Scientist: The target is a KTSC domain-containing protein from Pseudomonadota.

Target sequence: MNTETKERPVIAMDKVESSQIAAIGHHPETNTLAIQFAARSGTGSIYHYSNFTAEDFAAFKGAESIGSHFGKVIKPNPEKYPFVKVWPALPEAV

Starting binder: QPISEARIKKFAKEAGVSPEAAQVAMAIIKKHNVTNEKQLDAVFDEVRDKLLFGDGSGSSGYYSWDELQKVIDMLYKIEDWFKNQ

Colleague: Every structure and binding effect here is computed rather than measured.

Scientist: Briefly, what does Asp45Phe/Phe53Tyr/Tyr63Phe in the binder do to binding?

Colleague: It greatly impairs predicted binding. In the parent, our best design so far, Asp45 on helix 3 hydrogen-bonds to the backbone of target Arg40 and Ser41. Binder Phe53 rests against target Phe37, Tyr47 and Phe83, and the backbone of loop residue Tyr63 bonds to target Lys75. The candidate has no reliable pose, and no single edit can be blamed.

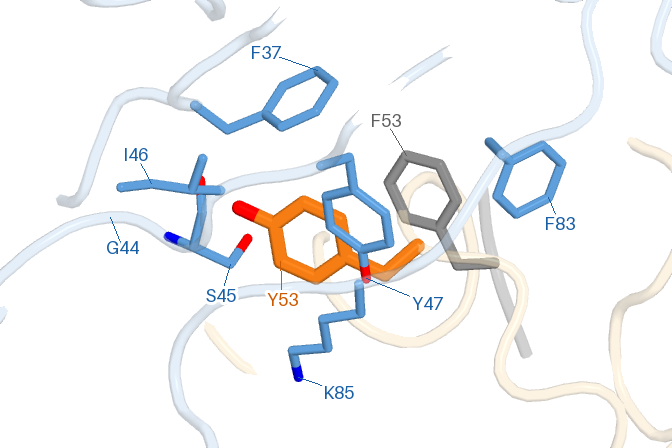
Phe53Tyr overlaid on the parent's pose near target Phe37, Tyr47 and Phe83, with the old side chain gray, the new orange and the target's residues blue. Each close-up shows one of several predicted models, with close polar atoms joined by dashes; the text goes by what most predictions agree on, which may be fewer bonds.

Scientist: How does Asp45Glu/Ser64Leu/Gln69Met stack up against the parent?

Colleague: Far behind in the predictions, with no dependable placement. Binder Ser64 and Gln69 only graze the target in the parent, so I suspect Asp45Glu: the charge stays, but a longer side chain may misalign its hydrogen bonds.

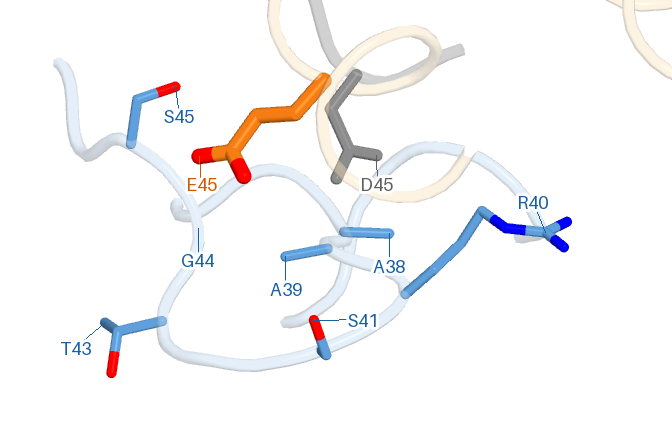
Asp45Glu beside target Ala39, Arg40 and Ser41.

Scientist: Is Phe53Trp an improvement?

Colleague: No, it's a predicted step backward. Tryptophan keeps contact with target Tyr47 and Phe83 but loses Phe37. The larger ring probably fits this aromatic patch less well.

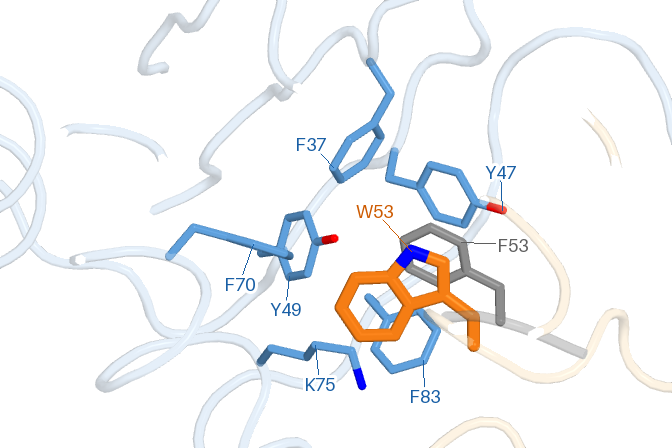
Phe53Trp with target Phe37, Tyr47 and Phe83.

Scientist: Does Tyr63Trp make a better or a worse binder?

Colleague: A worse one, as modelled. The backbone bond to target Lys75 survives, while binder Ile72 loses contact with target Gln20. The local contacts don't explain the decline.

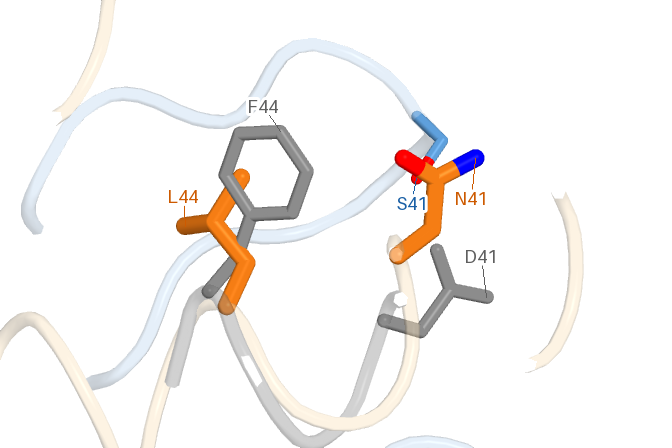
Asp41Asn/Phe44Leu is the subject of this separate view, with target Ser41.

Scientist: Does Asp41Asn/Phe44Leu/Glu79Ala make it bind better?

Colleague: No, it is expected to bind worse. The parent surrounds target Arg40, with salt bridges from Asp41 on helix 3 and Glu79 on helix 4, and packing from Phe44. Now Asn41 merely brushes target Ser41, Leu44 and Ala79 make no lasting contact, and binder Asp45 loses its bond to the Arg40 backbone. New packing by binder Tyr76 on that arginine apparently cannot compensate.

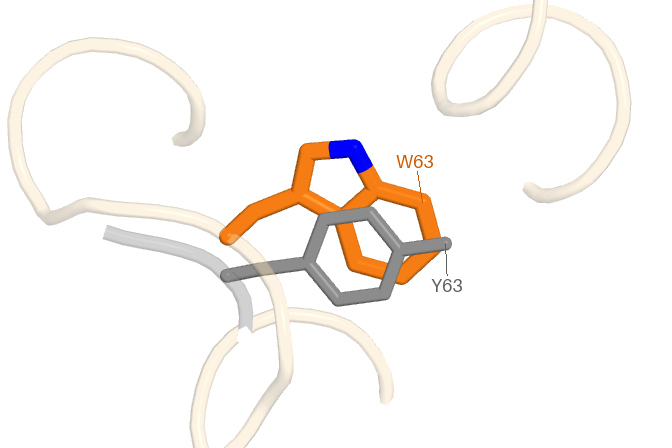
The earlier Tyr63Trp edit, with no target residue near enough to draw.

Scientist: Does Gln69Met alone strengthen binding?

Colleague: Yes, it strengthens predicted binding, and this candidate becomes the parent. On helix 4, methionine only grazes target Gln20, as glutamine does. However, binder Arg48 gains packing and a hydrogen bond with Gln20, so the benefit may be indirect.

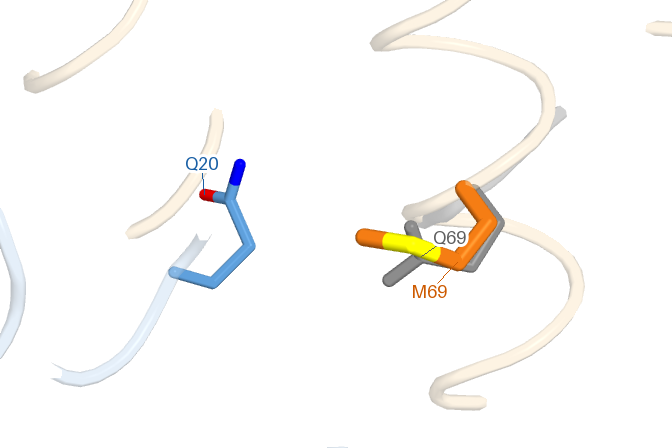
Gln69Met beside target Gln20.

Scientist: Briefly, Asp41Met and binding?

Colleague: It impairs computed binding. Methionine lies against target Arg40 and Ser41, but the salt bridge is gone, as is binder Asp45's packing on Arg40. Nonpolar contact seems a poor substitute for a negative charge beside this arginine.

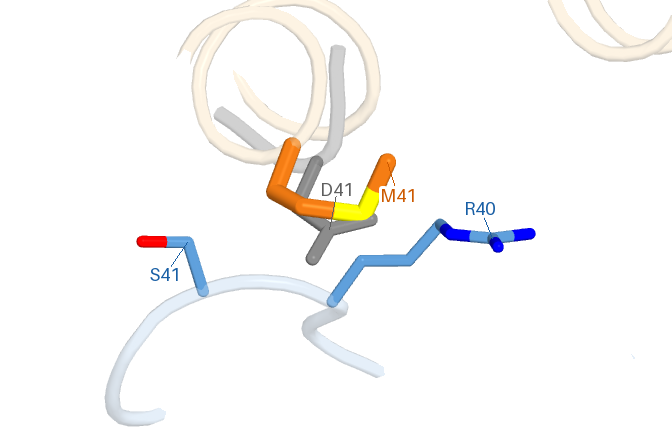
Asp41Met with target Arg40 and Ser41.

Scientist: How does Arg7Leu/Asp41Met/Tyr63Phe compare with the parent?

Colleague: It falls behind in predicted binding. Binder position 7, on helix 1, has no stable target contact either way, and Phe63 keeps the backbone bond to target Lys75. Met41 again gives up the salt bridge to target Arg40, the likely cause, since that edit also hurts alone.

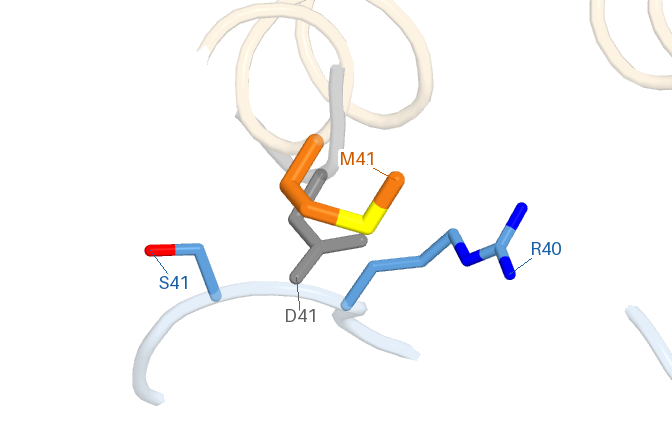
Asp41Met in this candidate, near target Arg40 and Ser41.

Scientist: Is Asp45Leu an improvement?

Colleague: No, it's a large predicted step backward, without a trustworthy pose. The parent's aspartate nestles against target Ala39 and Arg40 while bonding to that loop's backbone. Leucine branches similarly but has no side-chain oxygen to accept hydrogen bonds, which may remove an anchor.

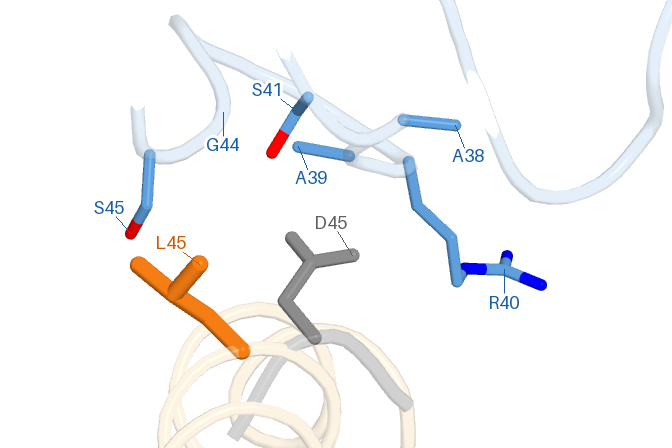
Asp45Leu near target Ala39, Arg40 and Ser41.

Scientist: Does Ala42Val/Ser60Tyr/Gly61Ser give a better or a worse binder?

Colleague: Neither; predicted binding stays comparable, and the parent is kept. Val42, like alanine, only skims target Ser41. In the binder's loop, Ser60's packing on target Pro78 and Phe83 dwindles to Tyr60's light touch on Pro78, while Ser61 gains a hydrogen bond to target Lys75. Loss and gain may cancel.

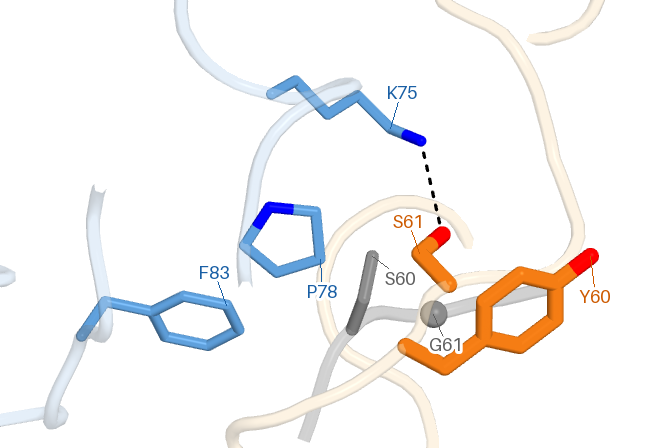
Ser60Tyr/Gly61Ser with target Lys75, Pro78 and Phe83.

Scientist: Does Phe44Trp make it bind better?

Colleague: No, it binds worse in the predictions. Tryptophan still lies against target Arg40, but neighbouring binder Asp45 stops packing there. The extra bulk may disturb the fit around the arginine.

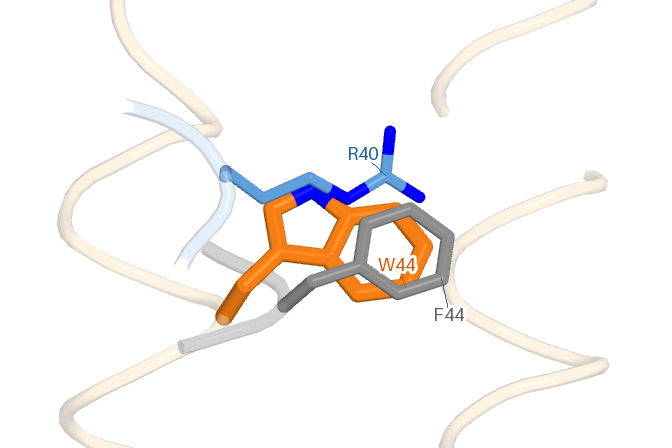
Phe44Trp beside target Arg40.

Scientist: Does Ser59Ala/Trp65Met/Glu79Lys strengthen binding?

Colleague: No, computed binding gets much weaker, and no convincing pose emerges. The parent's Ser59 hardly reaches the target, but its Trp65, on helix 4, contacts target Gln20, Gly67, Phe70 and Gly71 and hydrogen-bonds to the Gly67 backbone. Methionine lacks both the broad ring and its hydrogen-bond donor. Glu79Lys also turns a salt-bridge partner of target Arg40 positive. Either could be costly, but their effects aren't separated.

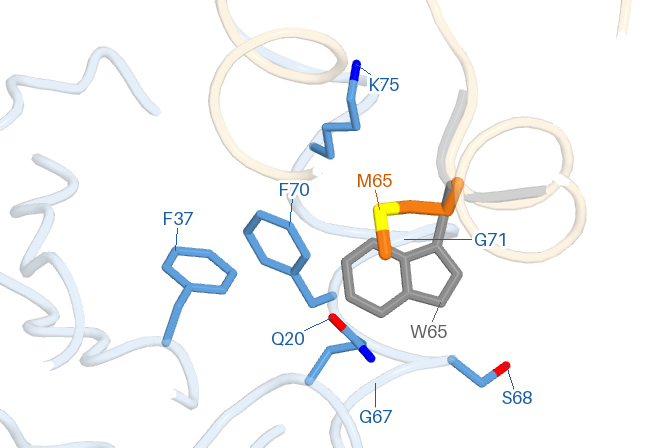
Trp65Met overlaid on the parent's pose, with target Gln20, Gly67, Phe70 and Gly71.

Scientist: In brief, what does Asp45Val do?

Colleague: It severely impairs predicted binding and leaves the placement uncertain. Valine, like leucine, cannot reproduce aspartate's bonds to the backbone of target Arg40 and Ser41. That a smaller nonpolar residue also fares badly suggests those bonds matter.

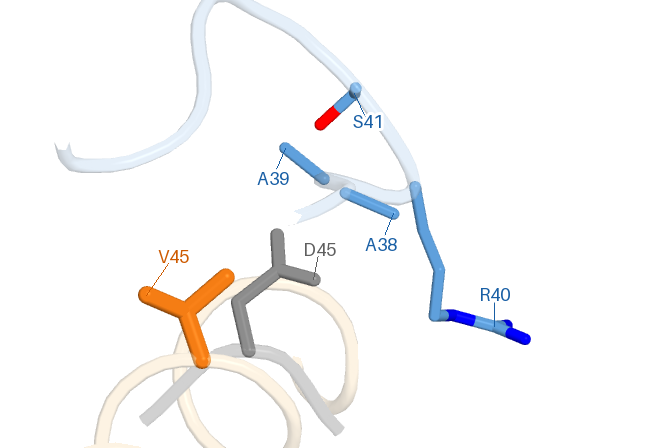
Asp45Val with target Ala38, Ala39, Arg40 and Ser41.

Scientist: How does Phe44Leu alone stack up against the parent?

Colleague: Far behind, as modelled. Leucine loses the ring's contact with target Arg40. Binder Asp45 also loses its packing on target Ala39 and Arg40 and its bond to the Arg40 backbone. With tryptophan unfavorable too, phenylalanine seems the best size to support this arrangement.

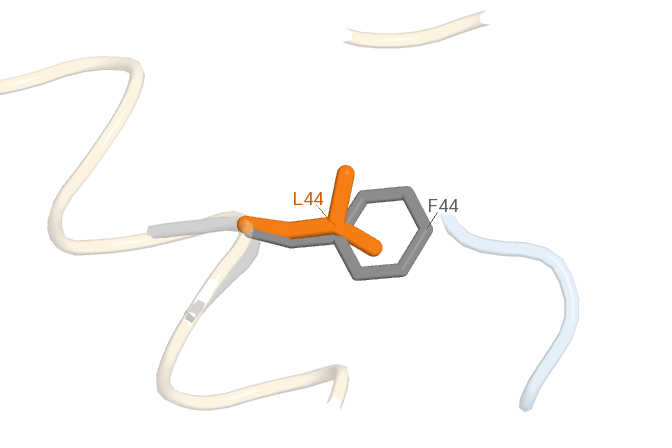
Phe44Leu with the parent overlaid on the new pose, and no target residue near enough to draw.

Scientist: Is Phe53Lys an improvement?

Colleague: No, it's a predicted step backward. Lysine keeps target Tyr47, loses Phe37 and Phe83, and brings a positive charge near target Lys85. Binder Leu52 gains contacts while Arg48 and Ser60 lose some. Poorer aromatic packing and charge repulsion probably both contribute.

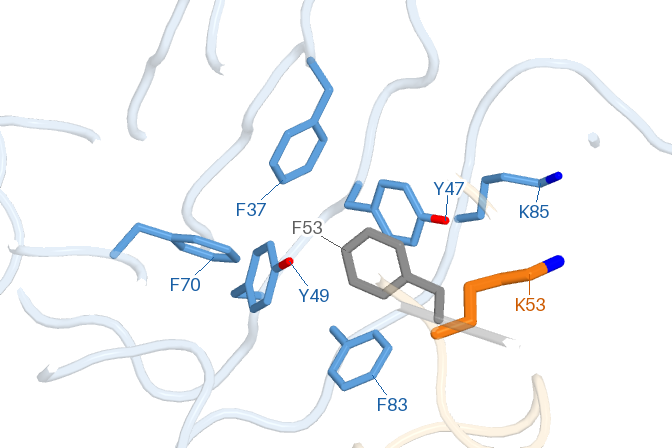
Phe53Lys among target Phe37, Tyr47, Phe83 and Lys85.

Scientist: Does Asp49Met/Ser60Pro/Tyr63Phe make a better or a worse binder?

Colleague: A better one by prediction, so these edits carry forward. On helix 3, position 49 trades a salt bridge with target Lys85 for methionine packing on target Phe37 and Tyr47. Binder Pro60 retains contact with target Pro78 but not Phe83, and Phe63 keeps the backbone bond to target Lys75. Covering more of the aromatic patch plausibly helps, though no edit is isolated.

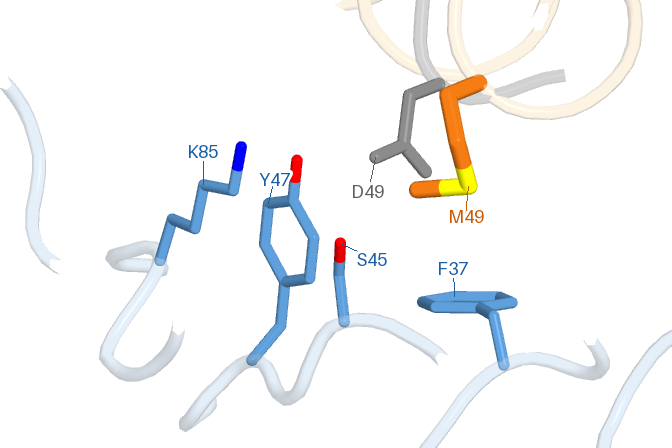
Asp49Met with target Phe37, Ser45, Tyr47 and Lys85.

Scientist: Which design is best overall?

Colleague: The one carrying Asp49Met/Ser60Pro/Tyr63Phe/Gln69Met. Its predicted binding is far better than the starting binder's, and its interface is confidently modelled.

Final sequence: QPISEARIKKFAKEAGVSPEAAQVAMAIIKKHNVTNEKQLDAVFDEVRMKLLFGDGSGSPGYFSWDELMKVIDMLYKIEDWFKNQ

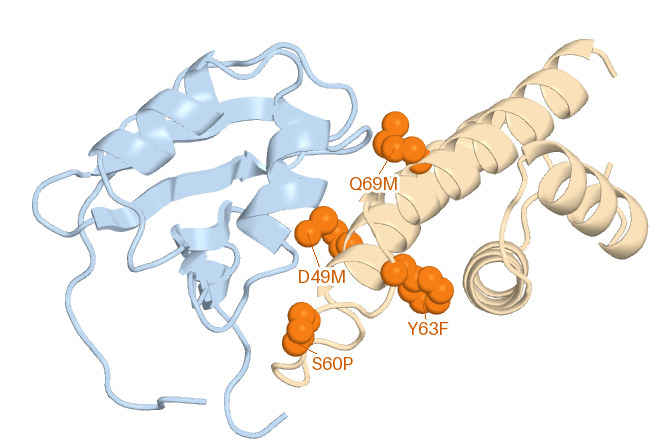
The final complex, with the target pale blue, the binder pale orange and side chains that differ from the start as orange spheres.

Scientist: What does this target want from a binder?

Colleague: Around target Arg40, the predictions favor binder Asp45 bonding to the loop's backbone, Phe44 against the arginine, and acidic partners at 41 and probably 79, which is never edited alone.

On the patch formed by target Phe37, Tyr47 and Phe83, they favor nonpolar side chains: binder Phe53, Leu52 and plausibly Met49. Near target Gln20, the best design uses Arg48, Met69, Ile72 and Trp65, whose ring also covers target Gly67 and Gly71. The binder's loop holds target Lys75 through the backbone at 61 and 63.

The predictions argue against replacing Asp45, removing the charge at 41, putting leucine at 44 or lysine at 53, and enlarging the rings at 44, 53 or 63 to tryptophan.